What makes a better nanobody against a phage RNA 2'-phosphotransferase

The target is an RNA 2'-phosphotransferase from an unclassified member of the Caudoviricetes, possibly just one domain of the protein.

Target sequence: MKLYHATDFDNLGKILAEGLKPSAGVIYLAESYEKALAFLSLRNVDTIVVLELEVDIEKCTESFDHNEKMFCSLFHFDTCRAWTYDKTIEVDDIDFSKARKYDRK

The binder is a nanobody (VHH), numbered sequentially along its chain rather than by an antibody scheme.

Starting design: QVQLQESGGGLVQPGGSLRLSCAASGFTVSTYLMGWFRQAPGKEREFVAASVQEYGGKNYADSVKGRFTISTDNAKNTVYLQMNSLNSGDTAVYYCAANKLLTSKFRRVGAYKYWGQGTQVTVSS

In silico complex, binder last:
């Protein structure tokens, strides 16, 4: 299943070197590029990159840590589900050609 | 026409160092996926190192991590492989490789469209 992770562009060098590691125990995954971007949009990050990841959804846990209703209202989404993954996504499992860069200014 | 030309190979003693160069033409190394691979006699071509300068990222095979360093000189459009603490397992033909796209398989030969002709590195006691 294709899921999406937003991160600071400044993390890409480390991700390329070491893979995508859990932060505070988990990696947060979203339904789409736009929804992943929305989760990070409230942070003070100048350039966001959203990675497309092929993941086994049965190895993920759905997250209810966010206010889904608020995100759907604010960004005009019909759903805004999230999942967590508790292991490193190895660099060989990341297709960087699918990454999208978003400059915030 | 994209062209890659390796140089700097040779005979070196165990524990020694070499610096390989890969001069590129037809594209700008800073915007490409650049890689080093090697092939020992009777073995398949294996990943050594890669650089994606646009992302500020480098990746190394476990067998060379801490001993080898990939770098670039943008003014010369050249990629280097600094090889330190060489041992007999590093004996191989070393190839420079390039692709305009970064893929999930950049540690695999199939991710690279362009290849140099190779330079021989021999580590002998």
């Amino acid at each position: 299943m294709k899921l999406y992770h937003a991160t600071d562009f400044d993390n890409l060098g480390k991700i390329l070197a070491e893979g995508l590691k859990p932060s505070a125990g988990v990696i947060y995954l979203a339904e789409s590029y736009e929804k992943a971007l929305a989760f990070l949009s409230l942070r003070n990050v100048d350039t966001i990159v959203v990675l497309e990841l092929e993941v086994d959804i049965e190895k993920c846990t759905e997250s209810f840590d966010h206010n889904e209703k608020m995100f759907c209202s604010l960004f005009h989404f019909d759903t805004c589900r999230a999942w967590t993954y508790d292991k490193t996504i190895e660099v060989d499992d990341i297709d960087f050609s699918k990454a999208r860069k978003y400059d915030r200014k | 026409q994209v062209q890659l030309q390796e140089s700097g190979g040779g005979l070196v003693q165990p524990g020694g160092s070499l610096r390989l160069s890969c001069a590129a033409s037809g594209f700008t190394v800073s915007t490409y996926l650049m890689g080093w691979f090697r092939q020992a006699p009777g073995k398949e071509r294996e990943f050594v190192a890669a650089s994606v300068q646009e992302y500020g990222g480098k990746n190394y095979a476990d067998s060379v991590k801490g001993r080898f360093t990939i770098s670039t000189d943008n003014a010369k459009n050249t990629v280097y492989l600094q090889m330190n603490s060489l041992n007999s397992g590093d004996t191989a033909v070393y190839y420079c490789a390039a692709n305009k796209l970064l893929t999930s398989k950049f540690r695999r030969v199939g991710a690279y469209k362009y290849w140099g002709q190779g330079t021989q590195v021999t580590v002998s006691s």

The site joins two stretches of the target. One is a helix carrying F9, L12, G13, L16 and A17. The other runs from V91 to S97 and mixes hydrophobic side chains with aspartates. The binder's CDR2 lies against the first, while CDR3 mainly covers the second.

All structures here are computed, so every effect on binding is a prediction rather than a measurement. Each mutant is compared with the parent, meaning the best design so far.

1. V52I/N59V, in CDR2, is predicted to be severely damaging. In the parent, V52 rests on target L16, and N59 hydrogen-bonds to the target backbone at L16 and A17. The mutant has no reliable binding geometry. Valine's side chain cannot make those bonds, and isoleucine adds bulk, so either edit could be responsible.

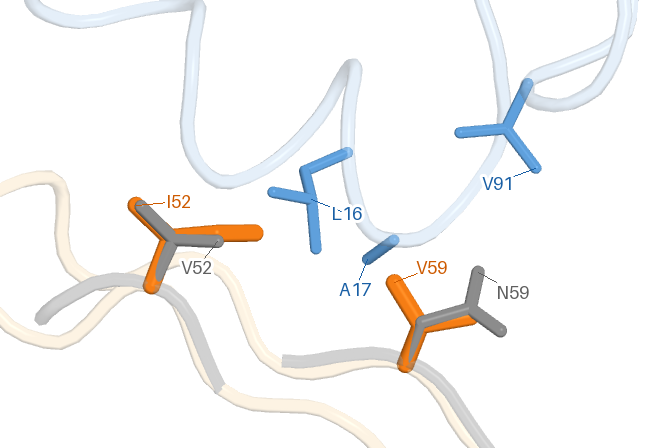
V52I/N59V is overlaid on the parent's pose near target L16, A17 and V91, with old side chains gray, new ones orange and target residues blue. Only one of the repeated predictions is pictured each time, with dashes for its possible hydrogen bonds; the discussion ignores those that don't recur across predictions.

2. With N59T/S104Y, the modelled interaction gets much weaker, and the binder finds no convincing position. Threonine is polar but may not reach the backbone that N59 bonds to. In CDR3, tyrosine puts a large ring where a small serine lies against target I94 and D95. The two effects cannot be separated.

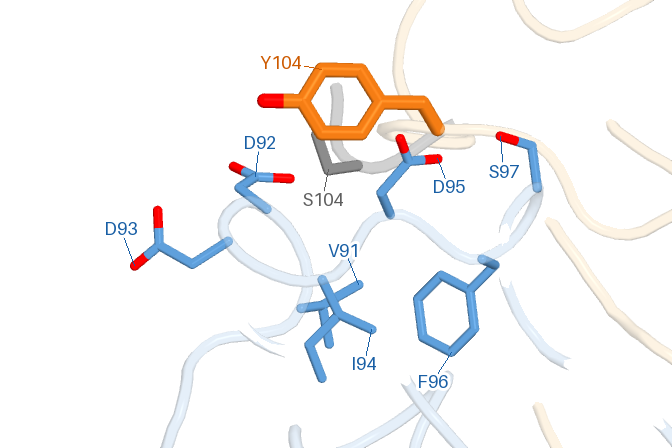
S104Y is shown with target residues V91 through S97.

3. G57A, in CDR2, is predicted to be highly damaging. Binder G57 only grazes target G13 and L16, yet adding one methyl group leaves the complex without a dependable pose. Glycine may be needed for a close approach to the helix, or for a backbone conformation that other residues adopt poorly.

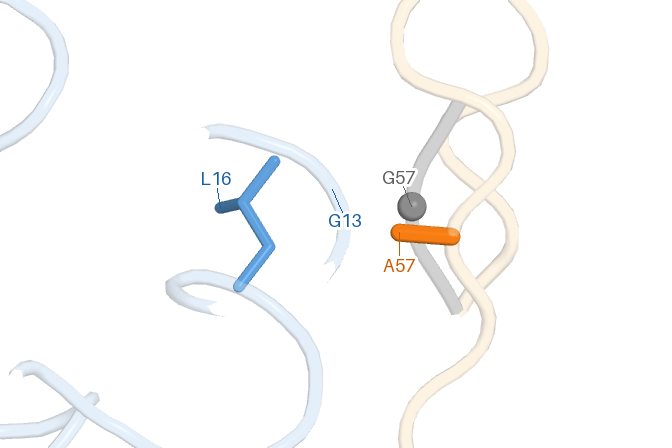
G57A is shown beside target G13 and L16.

4. S104L alone makes the modelled interaction far weaker. Serine fits against target I94 and D95, whereas the leucine mutant cannot be placed with confidence. Leucine might seem a natural partner for isoleucine, but the likely lesson is that this spot has little room.

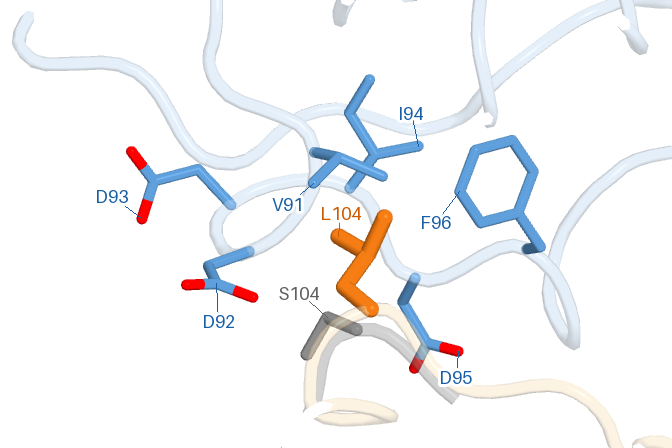
S104L is overlaid on the parent's pose near target I94, D95 and F96.

5. Y55R/S104N/K105E/F106I is predicted to be very damaging, and yields no trustworthy pose. The edits replace two aromatic residues: Y55, which sits on target F9, L12 and L16, and F106, which sits on target L16 and V91. They also enlarge S104 and put a negative charge near target D92. Any of these could contribute.

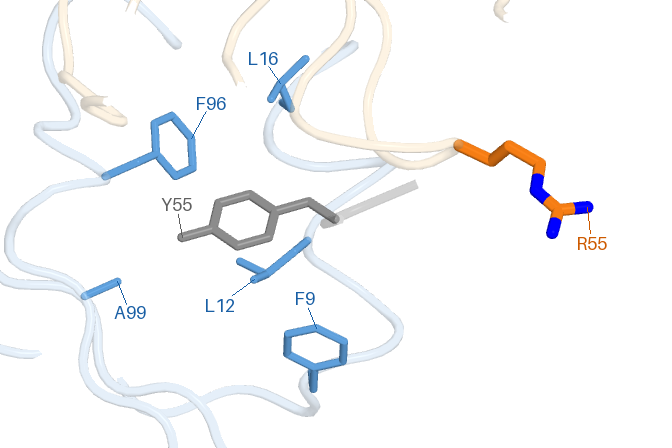
Y55R is overlaid on the parent's pose near target F9, L12, L16 and F96.

6. For Y55R/G56R/S104K, the modelled interaction again gets much weaker, and the binding geometry is unresolved. Long, charged side chains replace a tyrosine on a hydrophobic patch, a glycine near target G13 and the serine at position 104. Nearby aspartates do not guarantee that added positive charge will fit.

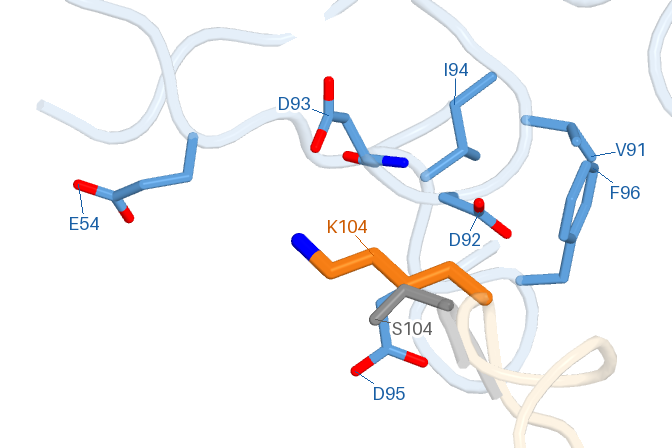
S104K is overlaid on the parent's pose near target D92, I94 and D95.

7. Y55S is predicted to be strongly damaging. The parent's tyrosine covers target F9, L12 and L16, and its backbone hydrogen-bonds to target G13. With serine, no credible pose emerges. This particular parent probably depends on the hydrophobic coverage that the ring provides.

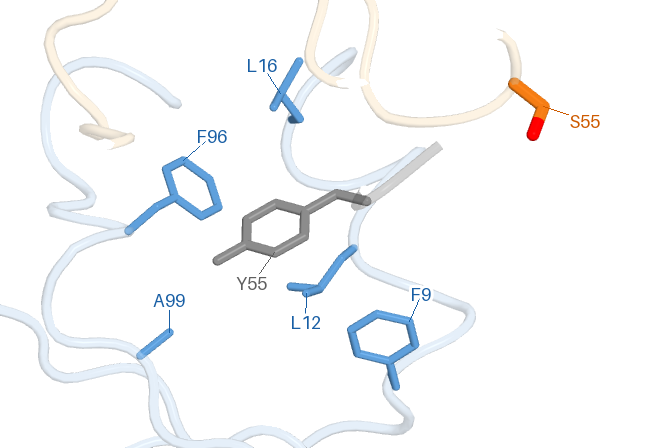
Y55S is overlaid on the parent's pose near target F9, L12, L16 and F96.

8. T103P, in CDR3, is predicted to be advantageous, and the mutant becomes the parent. Threonine brushes target I94, D95 and F96, while proline brushes F96 and S97. Binder F106 gains packing against target F96, although binder L102 loses its backbone hydrogen bond to target S97. Proline restricts the backbone, so the benefit may come from holding the loop in a useful shape.

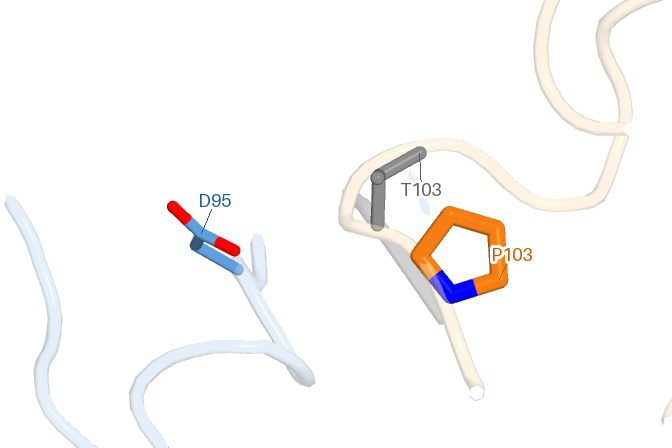
T103P is shown near target D95.

9. K105R is predicted to be tolerated, with no clear gain, so the parent stays. Lysine and arginine each make only glancing contact with target D92. Exchanging one positive side chain for another apparently matters little at this CDR3 position.

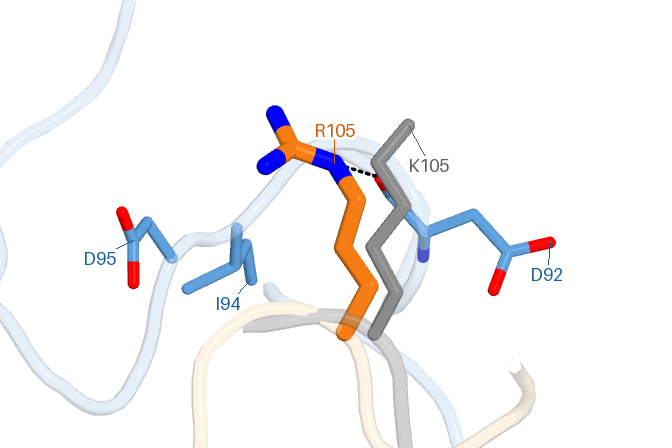
K105R is shown with target D92, I94 and D95.

10. After A111S, the modelled interaction is about the same, and the edit is not kept. Neither residue at this CDR3 position touches the target consistently. Binder L102 loses packing against target L16 and F96, but the contacts do not explain why that costs so little.

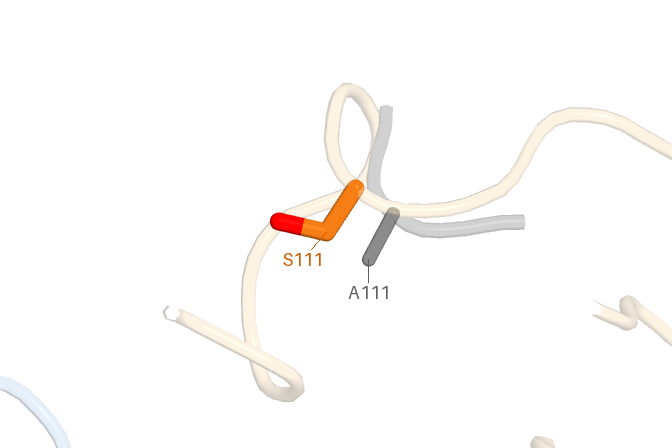
A111S is shown with no target residue close enough to draw.

11. The modelled interaction gets stronger with L33A/F106L, and both edits are carried forward. Leucine at 106 meets the same target residues as phenylalanine, namely L16, V91 and F96, so an aromatic ring appears unnecessary. Binder S104 gains a backbone hydrogen bond to target F96. Position 33, in CDR1, has no lasting target contact before or after, but could influence how the loops settle. Neither edit can be credited alone.

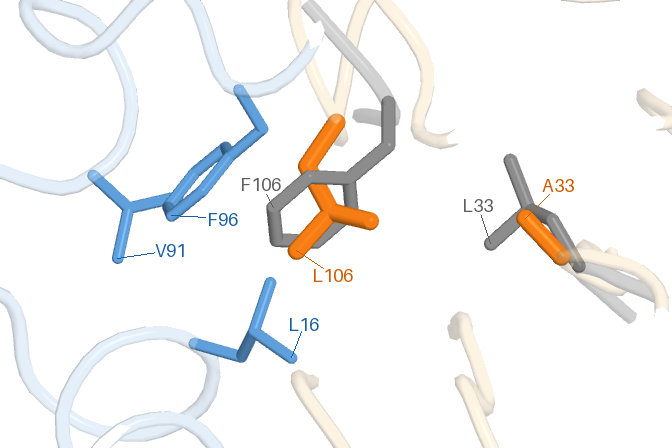
L33A/F106L is shown with target L16, V91 and F96.

12. G57A, now on the updated parent, is predicted to be damaging, though less severely than in mutant 3. Alanine packs against target G13 and L16, which glycine only skims, but binder Y55 loses its backbone hydrogen bond to G13. The methyl group plausibly nudges CDR2 out of position, showing that extra contact can come at a price.

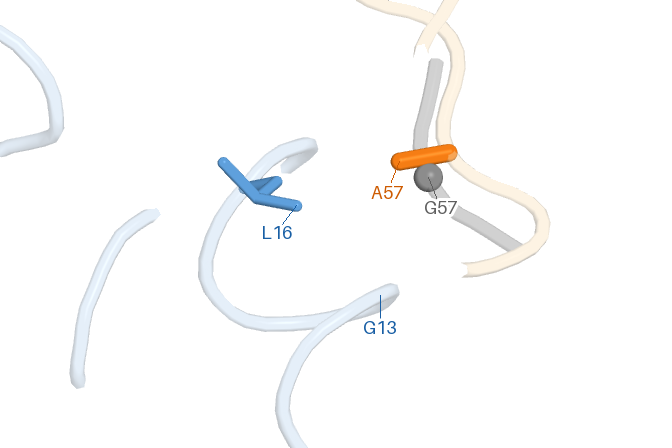
G57A is shown against target G13 and L16.

13. Y55R/K58N/N59L/L102N makes the modelled interaction far weaker, leaving no well-defined pose. Two edits put polar groups where the parent uses hydrophobic ones: Y55 on the target helix and L102 on target F96. Conversely, leucine cannot replace the side-chain hydrogen bonding of N59. Binder K58 has only marginal contact with target L16 and A17, but no edit's share is isolated.

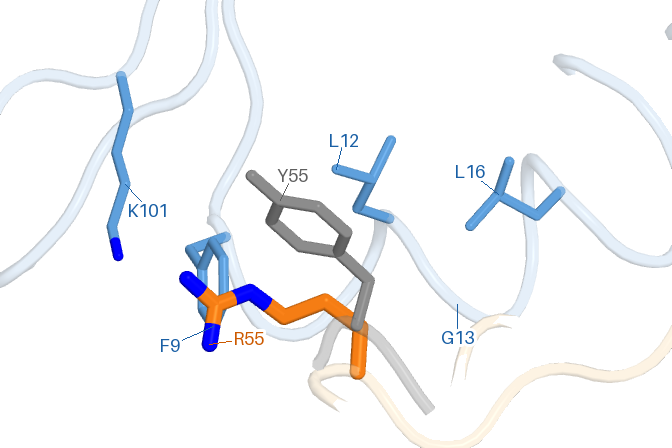
Y55R is overlaid on the parent's pose near target F9, L12, L16 and K101.

14. Y55S/K58T/L101G/V109P is predicted to be advantageous, and all four edits enter the parent. Serine at 55 retains packing on target L12 and the backbone bond to G13, while giving up F9 and L16. T58, like lysine, just brushes target L16 and A17, and binder S104 loses its backbone bond to target F96. CDR3 positions 101 and 109 have no steady target contact either way, so the contacts do not explain the gain. Y55S alone was predicted to be very damaging in mutant 7. The accompanying or inherited edits presumably compensate, perhaps by reshaping CDR3.

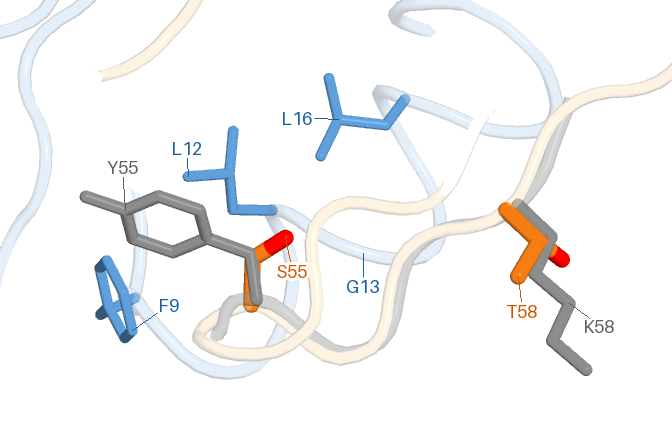
Y55S and K58T are shown with target F9, L12, G13 and L16.

15. With S55N/P103N/R107H, the modelled interaction gets much weaker, and no reliable pose remains. In the parent, S55 sits at target L12 and G13, the backbone of P103 hydrogen-bonds to target S97, and R107 lies on target V91 while forming a salt bridge with D92. Histidine is shorter than arginine and mostly uncharged, so it probably cannot keep that bridge. The loss of proline's rigidity or added bulk at 55 may also matter.

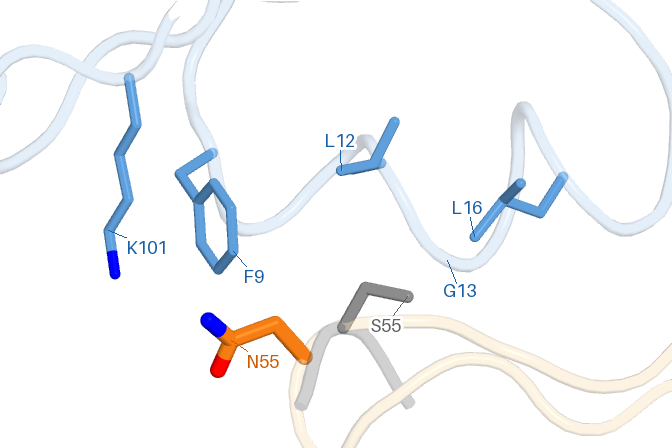
S55N is overlaid on the parent's pose near target F9, L12, G13 and L16.

16. S55A/L106Y/R107K is predicted to be severely damaging. A55 preserves the serine's contacts. Y106 keeps target L16 and V91, adds F96 and hydrogen-bonds to the L16 backbone. Binder L102 also gains target L12, and P103 gains a backbone bond to target F96. However, K107 only grazes target V91 and D92, so the salt bridge is gone, as is the hydrogen bond from binder K105 to the D92 backbone. Losing this hold on D92 may outweigh the additions, although no edit is tested alone.

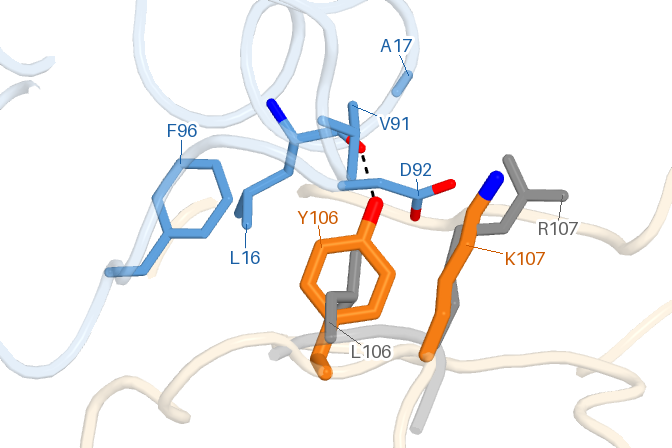
L106Y/R107K is shown with target L16, V91, D92 and F96.

17. Under G56R/G57Q/P103L, the modelled interaction becomes far weaker, and the binder's placement is uncertain. Two glycines that skim the helix near target G13 acquire long side chains, and the proline at target S97 is lost. Crowding at 57 would agree with both G57A mutants, but the other edits could contribute.

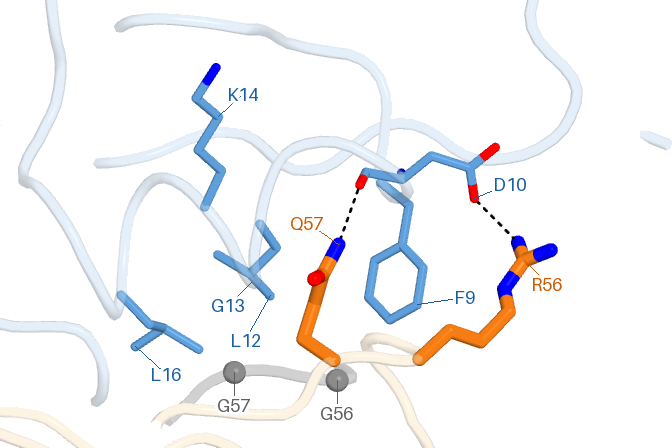
G56R and G57Q are shown near target F9, L12, G13 and L16.

18. G56N/L102Y/K105G is predicted to be advantageous and replaces the parent. Y102 spans target L12 and F96, where leucine packed only on F96. N56 stays in light contact with target G13, and G105 gives up lysine's hydrogen bond to the D92 backbone. Binder E54 newly packs on target F9 and forms a salt bridge with target K101, on a strand. Broader hydrophobic coverage and the new charge pair could explain the gain, which belongs to the three edits together.

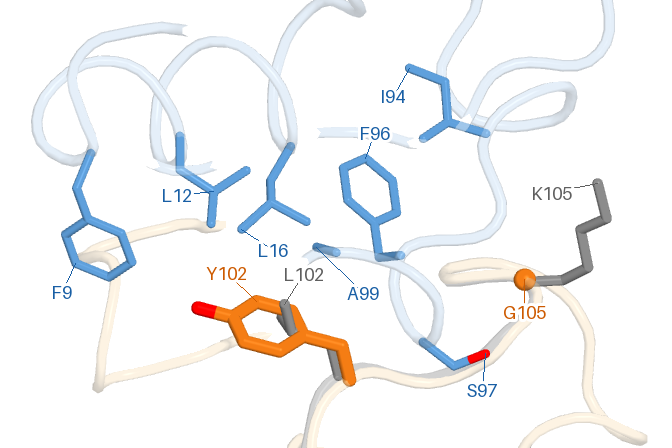
L102Y/K105G is shown with target L12, L16, F96 and S97.

Mutant 18 is the best design overall, with a confidently modelled interface and much stronger predicted binding than the start. It carries L33A/Y55S/G56N/K58T/L101G/L102Y/T103P/K105G/F106L/V109P.

Final design: QVQLQESGGGLVQPGGSLRLSCAASGFTVSTYAMGWFRQAPGKEREFVAASVQESNGTNYADSVKGRFTISTDNAKNTVYLQMNSLNSGDTAVYYCAANKGYPSGLRRPGAYKYWGQGTQVTVSS

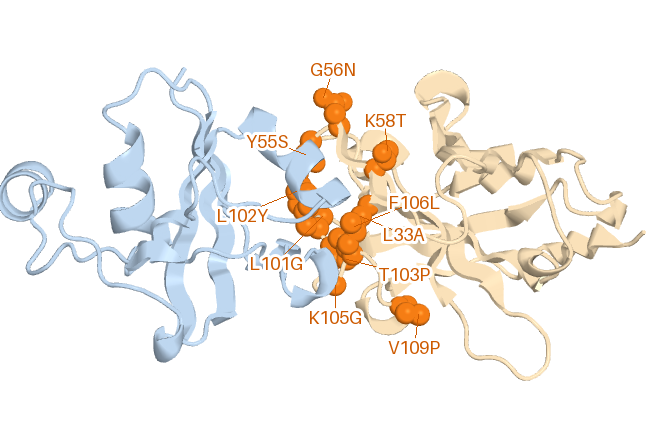
The final complex has the target in pale blue, the binder in pale orange and side chains that differ from the start as orange spheres.

The predictions favor hydrophobic coverage of the target's nonpolar patch: binder V52 on L16, Y102 across L12 and F96, and L106 on L16 and V91. They favor a CDR2 that hydrogen-bonds to the helix backbone, with binder S55 at target G13 and N59 at target L16 and A17. S55 also contacts target F9 and L12 in the final design, but serine is favored there only alongside other edits. Binder P103 supplies a probable loop constraint and a backbone bond to target S97. Two charge pairs complete the interface: binder R107 with target D92, and binder E54 with target K101.

The clearest things to avoid are adding a side chain at binder G57 and putting leucine at S104. Other enlargements at 104, arginine at 55, and replacements of N59 or R107 are also disfavored, though that evidence comes only from combined edits.